# Reshaping a minibinder for a willow protein

The starting design was a 72-residue minibinder with two helices, and modelling could not settle on where it sat against its target, a PGG domain-containing protein from the willow Salix viminalis.

Target sequence: MASVAINMDENSIRGEHTESSMIDSPLHKCVRLDDIDDFKSRVQTHLAEKLVTPCGNTLLHVAVSYGSDKITSYLAETFPSQITSQNNQQDTVLHLAARRGTYSDAIKSLVESNPCLMRKTNTKGNTPLHDAVIKGSRDLAIFLASKDPEVAYYNNKQWQVSFISGC

Starting binder: NLTEDERLDQLKALYILKEIFKEIYEKLKKELEEVKEEGKGEEEKKEEEEEIKEKKKSMKKRHKQILKNVFD

Folding the sequences together gives this model.
């Protein structure tokens, strides 16, 4: 099936399309449903590595945002540079996992193999631990704090504002 | 200005933070106890104990400040 080649002509004009206009593509559906076999049959590796949504999300961001653990593990292994990529809000995939509340073996393996993720901050000044605590993602929050206890004391813009007011 | 759901989410976050800080504090307490029991040289032992004690004080102070921010 050459559906990707046919869609690429339409995708080449897609520079003005929104993130939502990409949701129904066959590739997005495979990612959303965690259909690793269909995903592999459709993906052209060098094109998938470069694909970035209008919001700045890589395929790895999209997979983590849906909780698609098989595709997450596959993409992390295949495109390790995407592990530290930050979208337009400067979220890494670990920020997205923290807000979703995903505490899977795929996410734990990402953290253990890439401890730098725990100290990355987004545009709000939040580490993934901040987002996990704020969203009530208890198991992931405790895991992150156990792996890097000093991150638990990092300020973000929300926590720092009260100190400024006190002055 | 917070809705009731937002207040419940804030309380949940406070509980998670208290649990995290308690676990960190207990880990540092155990590390200090282990340094006191180790057979290292007296000077090396004292230096290590001082480092742990200062880290513990700094984290406890910041823990109080963070909880204060969330409550206020």

All structures and binding effects here were computed rather than measured, so they may be mistaken.

A script made each variant from the parent sequence, meaning the best design up to that point. Every change was in the binder, and residues numbered above 72 belong to the target.

## 1. Positions 24 and 62

Isoleucine 24 to threonine, in the first helix, came with arginine 62 to aspartate, in the second. Neither old residue had a known partner. The pair was expected to weaken binding and was dropped. The binder still had no reliable placement, so contacts could not explain why.

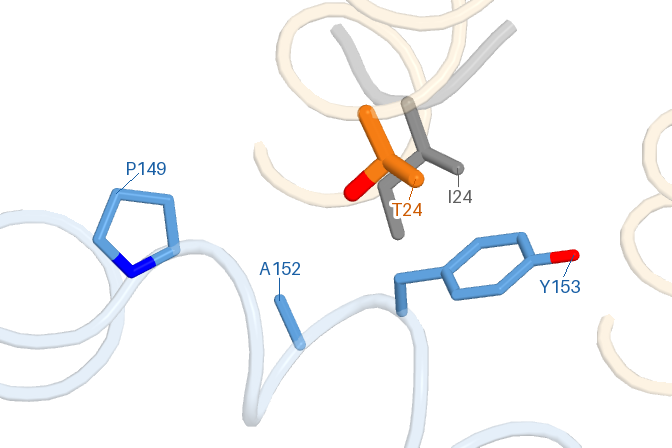
Isoleucine 24 to threonine, overlaid with the old side chain in gray, the new in orange, and target residues Pro149, Ala152 and Tyr153 in blue. Throughout, dashed lines are the polar contacts of just the one model drawn; the description keeps to bonds found in a majority of the models.

## 2. Position 15

Tyrosine 15 to serine removed a large ring, its contacts unknown, from the first helix. With this swap, the design ended up a stronger predicted binder and became the parent sequence. It now had a defined position on the target, although Ser15 made no lasting contact. Perhaps the ring had hindered that arrangement.

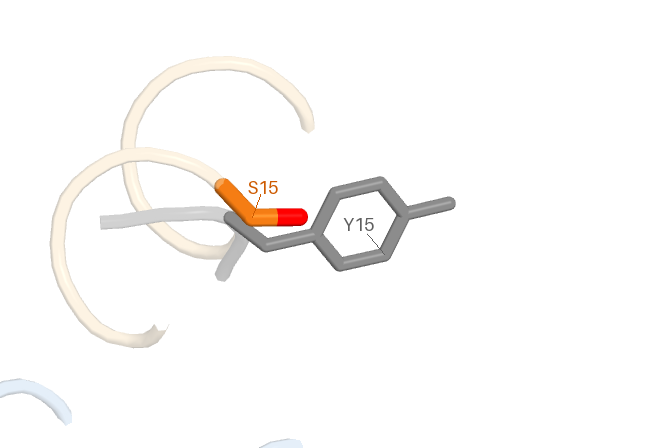
Tyrosine 15 to serine, with no target residue near enough to show.

## 3. Position 72

Aspartate 72 to asparagine neutralized the binder's last side chain, which lay in a loop with no stable target partner. The variant was predicted to keep about the affinity of the parent sequence and was not adopted. Asn72 also stayed free, so this charge probably mattered little.

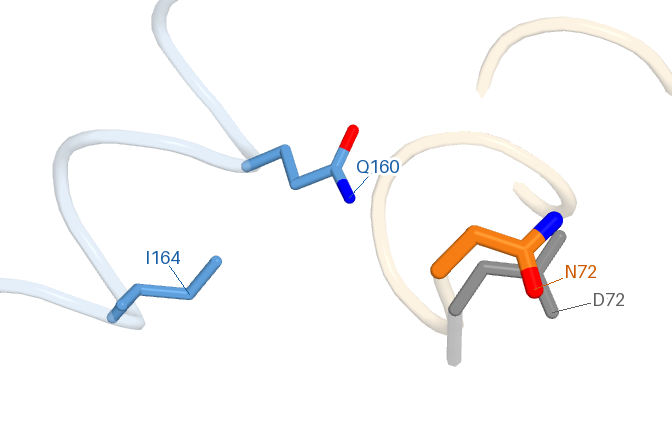
Aspartate 72 to asparagine, with target residues Gln160 and Ile164.

## 4. Positions 23 and 62

Glutamate 23 to valine, in the first helix, accompanied arginine 62 to glutamine. Glu23 had grazed the target's Ile142, while Arg62 had rested on Tyr153 and hydrogen-bonded to its backbone. When both changes entered the parent sequence, modelled binding improved, and they were kept.

Val23 settled against Ser146, and Gln62 brushed Asn156. Elsewhere, the binder's Ala13, Ile16 and Ile24 gained contacts with Ile134, Val133 and Ala145, respectively. Shedding two long, charged side chains may have let the first helix lie closer to this nonpolar surface, though neither change was tested alone.

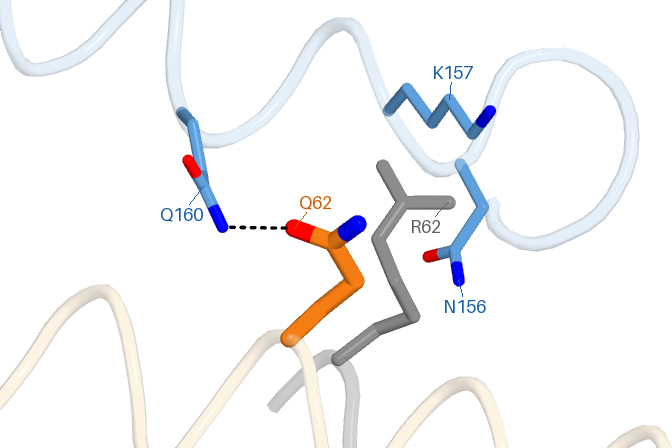
Arginine 62 to glutamine, overlaid beside target residues Asn156, Lys157 and Gln160.

## 5. Positions 19 and 63

Glutamate 19 to aspartate shortened a first-helix residue that formed a salt bridge with the target's Arg138. Histidine 63 to asparagine replaced a second-helix residue with no regular partner. The predicted verdict was a gain, and both were carried forward.

Asp19 preserved the salt bridge, while Asn63 lay against Tyr153 and hydrogen-bonded to it. Ser15 also gained a hydrogen bond to Arg138, although Ala13 left Ile134. The added polar links plausibly steadied both helices.

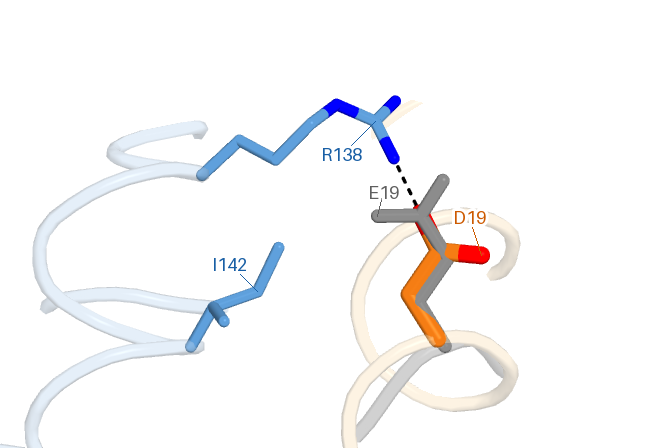
Glutamate 19 to aspartate, with target residues Arg138 and Ile142.

## 6. Positions 12 and 66

Lysine 12 to alanine was paired with isoleucine 66 to leucine. In the first helix, Lys12 had touched the target's loop residue Gly136 and hydrogen-bonded to its backbone. In the second, Ile66 had leaned on Tyr153 and Trp159. Versus the parent sequence, this variant was predicted to be much the weaker binder, and it was discarded.

Ala12 lost Gly136, Leu66 shifted to Gln160 and Phe163, and the binder's Ile24 and Met59 both left Tyr153. Poorer packing around that ring, the lost loop contact, or both could have been responsible.

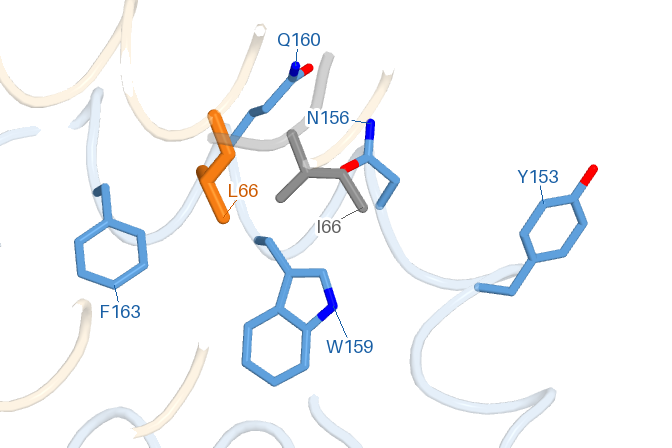
Isoleucine 66 to leucine, with target residues including Tyr153, Trp159, Gln160 and Phe163.

## 7. Positions 12 and 24

Lysine 12 to glutamine altered the Gly136 partner again, while isoleucine 24 to leucine reshaped a residue nestled against Ala145, Pro149 and Tyr153. Together they were expected to weaken binding greatly, so the parent sequence stood.

Gln12 touched Gly136 without the hydrogen bond, and Leu24 retained only Pro149. The binder's Ile16, Ile20 and Val23 lost contacts while Leu17 and Asp19 gained others, suggesting that the first helix had shifted unfavorably.

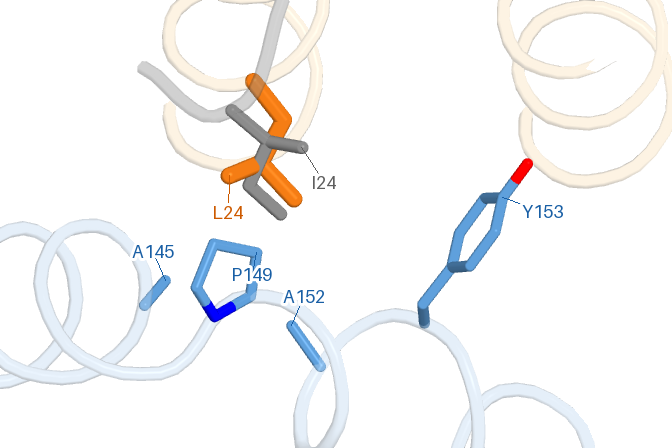
Isoleucine 24 to leucine, with target residues Ala145, Pro149, Ala152 and Tyr153.

## 8. Positions 14 and 62

Leucine 14 to valine trimmed a first-helix residue that skimmed Phe163. Glutamine 62 to tyrosine replaced one that by now rested on Tyr153 and hydrogen-bonded to Asn156. With these swaps, the design came out a weaker predicted binder and was set aside.

Val14 held no contact, and Tyr62 lay against Asn156 and Trp159. Neither position 62 nor Asn63 still engaged Tyr153, so the bulky ring may have disrupted a useful pair of amides.

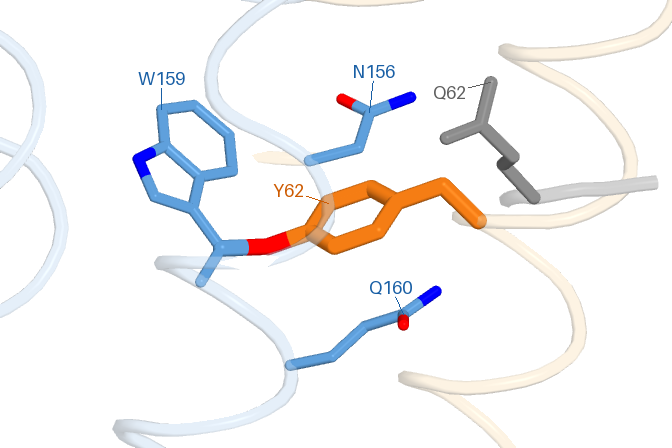
Glutamine 62 to tyrosine, overlaid beside target residues Asn156, Trp159 and Gln160.

## 9. Positions 14 and 19

Leucine 14 to tyrosine enlarged the residue skimming Phe163, and aspartate 19 to serine removed the charge paired with Arg138. The variant was computed to roughly match the affinity of the parent sequence, which stayed in place.

Tyr14 found no steady partner. Ser19 hydrogen-bonded to Arg138 and touched Ile142, which may have offset the missing salt bridge. Lys12 lost its hydrogen bond too, suggesting that this bond was dispensable.

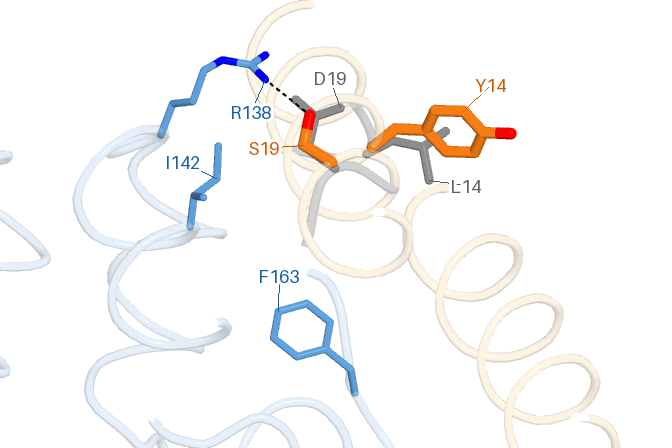
Aspartate 19 to serine and leucine 14 to tyrosine, with target residues Arg138, Ile142 and Phe163.

## 10. Positions 10 and 24

Glutamine 10 to histidine joined isoleucine 24 to lysine in the first helix. Gln10 had hydrogen-bonded to the backbone of Phe163, and Ile24 had covered Ala145, Pro149 and Tyr153. When these were introduced, predicted binding weakened sharply, and neither was kept.

The binder could no longer be placed reliably. Burying a charge in a largely nonpolar patch is costly, making Lys24 a likely cause, though His10 may have contributed.

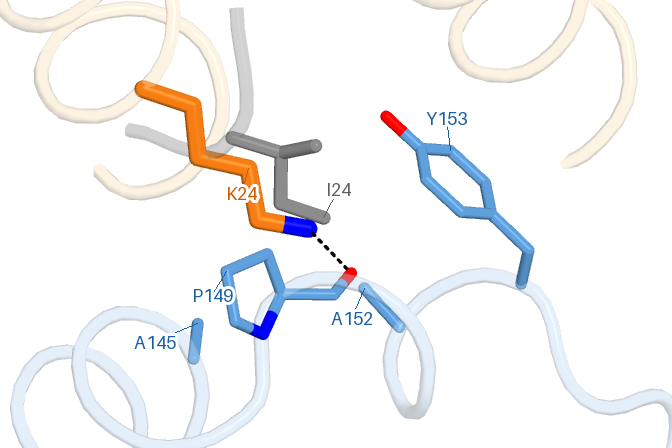
Isoleucine 24 to lysine, with target residues Ala145, Pro149, Ala152 and Tyr153.

## 11. Positions 17 and 23

Leucine 17 to phenylalanine came with valine 23 to lysine, both in the first helix. Leu17 had pressed against Trp159 and Phe163, and Val23 against Ser146. Compared with the parent sequence, this was modelled as a far weaker binder and was rejected.

No dependable arrangement emerged. The rigid ring or the long, charged lysine might have fitted poorly, but their effects could not be separated.

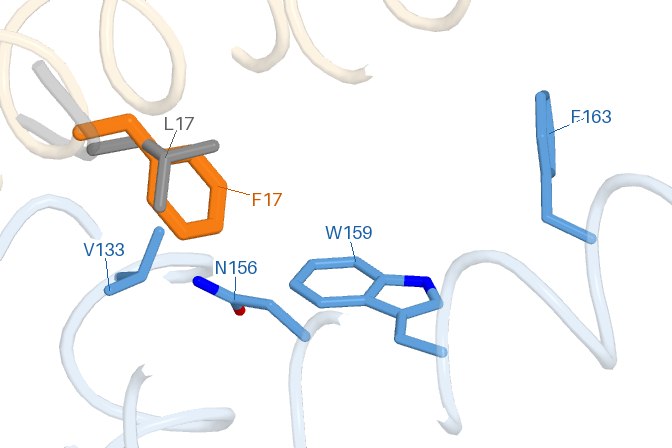
Leucine 17 to phenylalanine, with target residues Val133, Asn156, Trp159 and Phe163.

## 12. Positions 24 and 62

Isoleucine 24 to phenylalanine and glutamine 62 to valine altered two partners of the target's Tyr153, one on each helix. They were expected to weaken binding severely and were dropped.

The binder's position became uncertain. Phenylalanine may have crowded the patch around Pro149, and valine's side chain could not have reproduced the hydrogen bond to Asn156.

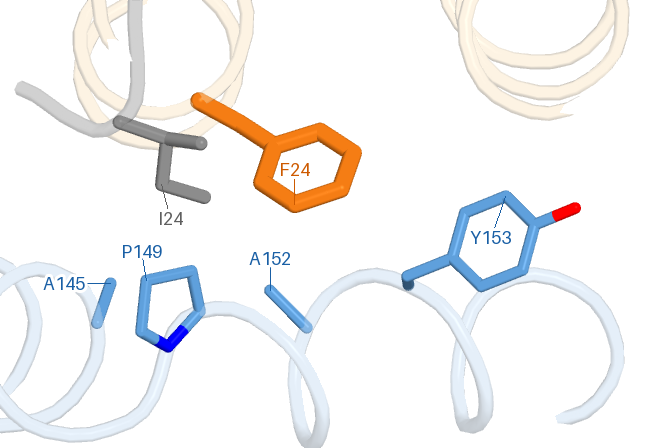
Isoleucine 24 to phenylalanine, with target residues Ala145, Pro149, Ala152 and Tyr153.

## 13. Positions 17 and 21

Leucine 17 to arginine put a charge where leucine had met Trp159 and Phe163. One turn along, phenylalanine 21 to proline replaced a residue in slight contact with Tyr153. The swaps left a much weaker predicted binder, which went no further.

It had no clear resting place. Proline lacks the backbone hydrogen that helps hold a helix together, and arginine may have suited the nonpolar surface poorly. Either could explain the loss.

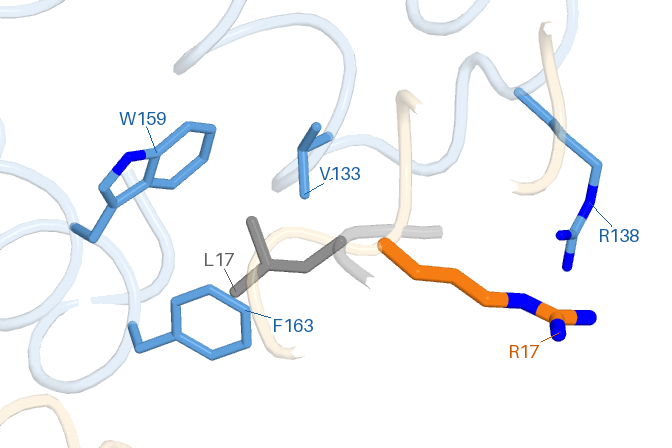
Leucine 17 to arginine, laid onto the parent sequence's structure near target residues Val133, Arg138, Trp159 and Phe163.

## 14. Positions 14 and 66

Leucine 14 to alanine and isoleucine 66 to valine shrank two side chains, the first grazing Phe163 and the second lying on Tyr153 and Trp159. The variant was predicted to lose affinity and was not retained.

Ala14 had no lasting contact, and Val66 met Phe163 instead of the former pair of rings. Ile24 also left Tyr153, although the binder's Lys55 reached it. As in variant 6, isoleucine's particular shape may have mattered at position 66.

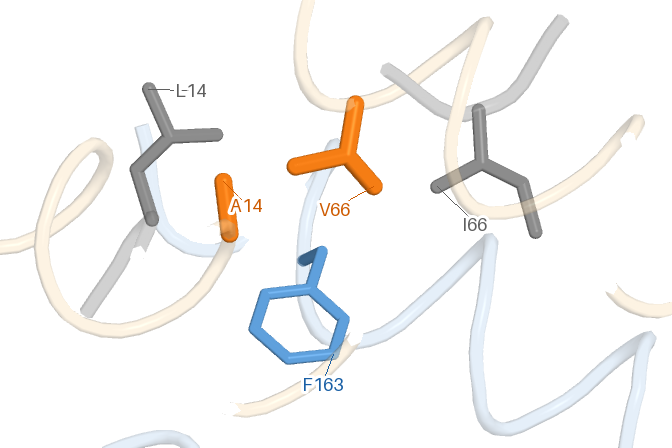
Isoleucine 66 to valine and leucine 14 to alanine, overlaid beside the target's Phe163.

## 15. Positions 20 and 59

Isoleucine 20 to tryptophan enlarged a first-helix residue tucked among Leu129, Ala141, Ala145 and Trp159. Methionine 59 to leucine altered a second-helix contact with Tyr153. The computed verdict was a large loss, and the parent sequence remained.

Modelling found no convincing fit. Tryptophan was probably too large for such an enclosed spot, though a cost from Leu59 could not be excluded.

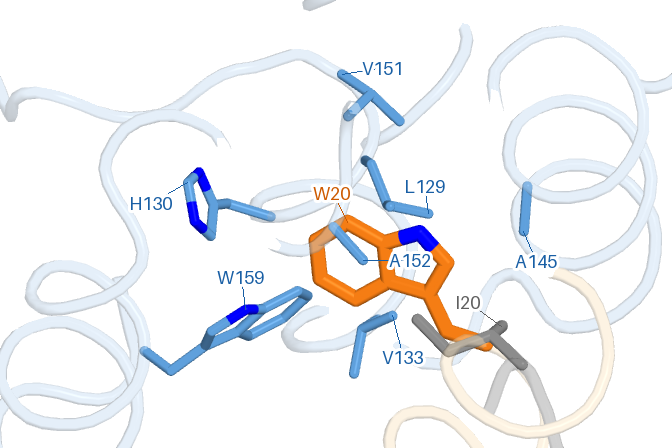
Isoleucine 20 to tryptophan, laid onto the parent sequence's structure among target residues including Leu129, Val133, Ala145 and Trp159.

## 16. Position 17

Leucine 17 to methionine, the sole change, gave the partner of Trp159 and Phe163 an unbranched side chain. Against the parent sequence, the variant was predicted to bind far more weakly and was discarded.

Met17 touched Val133 and Trp159, while Ile16 lost Val133, Ile20 lost Leu129, and Lys12 lost its hydrogen bond. A flexible chain may have supported the interface less well, but the contacts did not fully explain so large a drop.

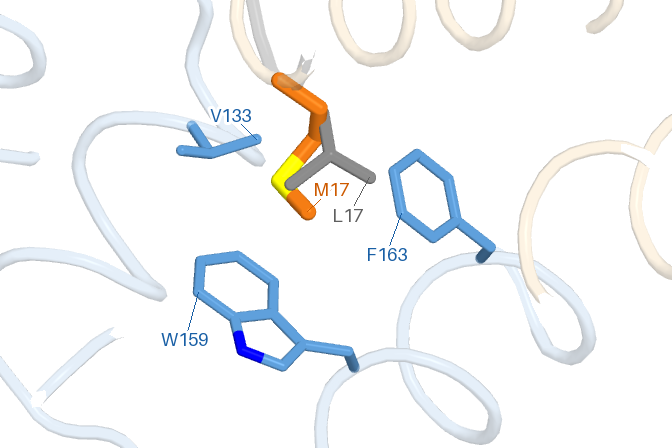
Leucine 17 to methionine, with target residues Val133, Trp159 and Phe163.

## 17. Positions 13 and 19

Alanine 13 to leucine enlarged a first-helix residue facing Val133 and Phe163, and aspartate 19 to glutamate restored the longer partner for Arg138. The combination was expected to weaken binding and was left behind.

Leu13 kept the same neighbors, and Glu19 kept the salt bridge while lying against Arg138 and Ile142. However, Lys12 left Gly136 entirely, and Gln10 lost its hydrogen bond. The added bulk may have lifted that end of the helix.

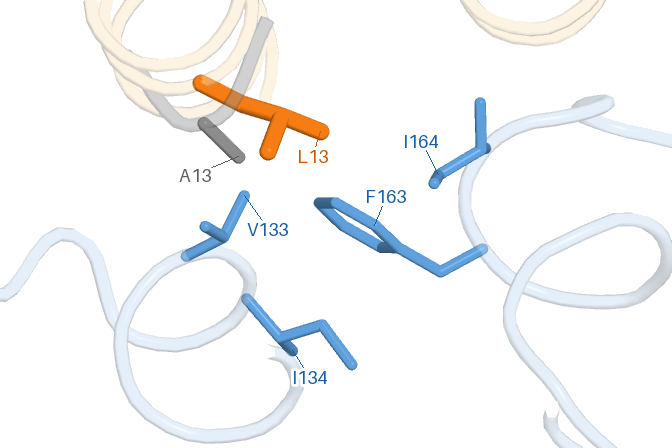
Alanine 13 to leucine, with target residues Val133, Ile134, Phe163 and Ile164.

## 18. Positions 17 and 24

Leucine 17 to tyrosine was combined with isoleucine 24 to leucine. Leu17 had touched Trp159 and Phe163, and Ile24 had touched Ala145, Pro149 and Tyr153. With both swapped in, the design ended up a stronger predicted binder and became the parent sequence.

Tyr17 lay against Val133 and Trp159, and Leu24 against Pro149 and Tyr153. Asp19 gained Ile142 and Asn69 gained Trp159, while Gln10 and Lys12 lost their hydrogen bonds. Tyrosine's broad ring may have covered its partners better than methionine had. Still, Leu24 and the similar Phe17 had each appeared in a poorly ranked pair, so neither change could take the credit alone.

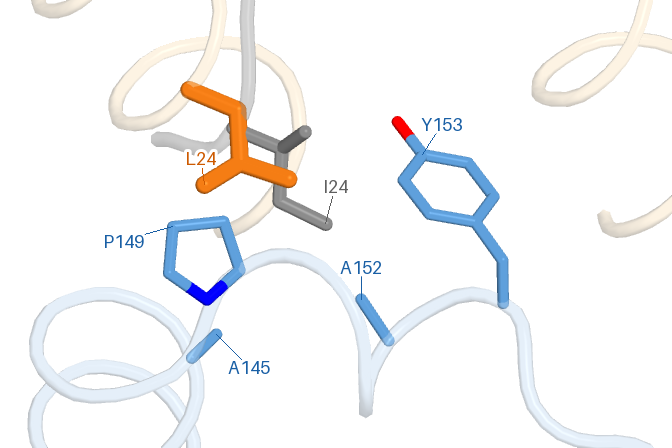
Isoleucine 24 to leucine, beside target residues Ala145, Pro149, Ala152 and Tyr153.

## The resulting design

Variant 18 was the best overall, with a confidently modelled interface and far better predicted binding than the start. It carried Ser15, Tyr17, Asp19, Val23, Leu24, Gln62 and Asn63 in place of the original residues.

Final binder: NLTEDERLDQLKALSIYKDIFKVLYEKLKKELEEVKEEGKGEEEKKEEEEEIKEKKKSMKKQNKQILKNVFD

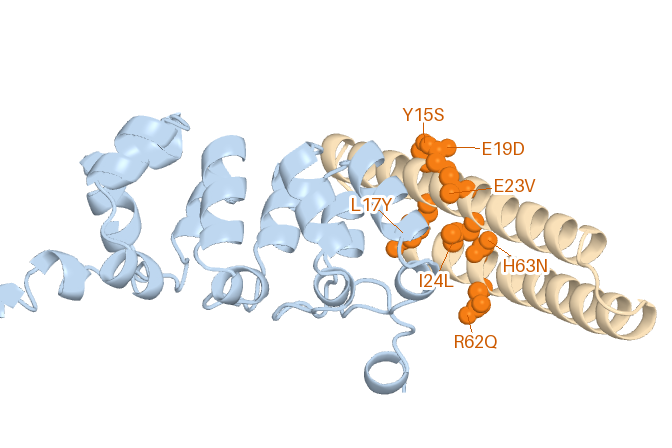
The whole final complex, with the target in pale blue, the binder in pale orange, and side chains that differ from the start as orange spheres.

## What this target wants from a binder

The predictions favored a largely nonpolar stripe along the binder's first helix: Ile16 and Tyr17 on the target's Val133, Tyr17 and a small Ala13 on Trp159, Ile20 against Ala141, Ile142 and Ala145, and Leu24 on Pro149 and Tyr153. Medium, branched hydrocarbon side chains suited positions 20 and 24. Position 17 was selective, accepting leucine or, alongside Leu24, tyrosine.

At the edges, they favored lysine at 12 beside Gly136, serine over tyrosine at 15, and a short polar partner for Arg138 at 19. On the second helix, amides at 62 and 63 and isoleucine at 66 gathered around Tyr153, while Asn69 and Val70 met Trp159.

The clearest thing to avoid was methionine at 17. With less certainty, because the changes came in pairs, the predictions also disfavored replacing Lys12 or Ile66, adding bulk at 13 or 20, placing a positive charge at 17 or 23, putting polar, charged or aromatic side chains at 24, and interrupting the first helix with proline.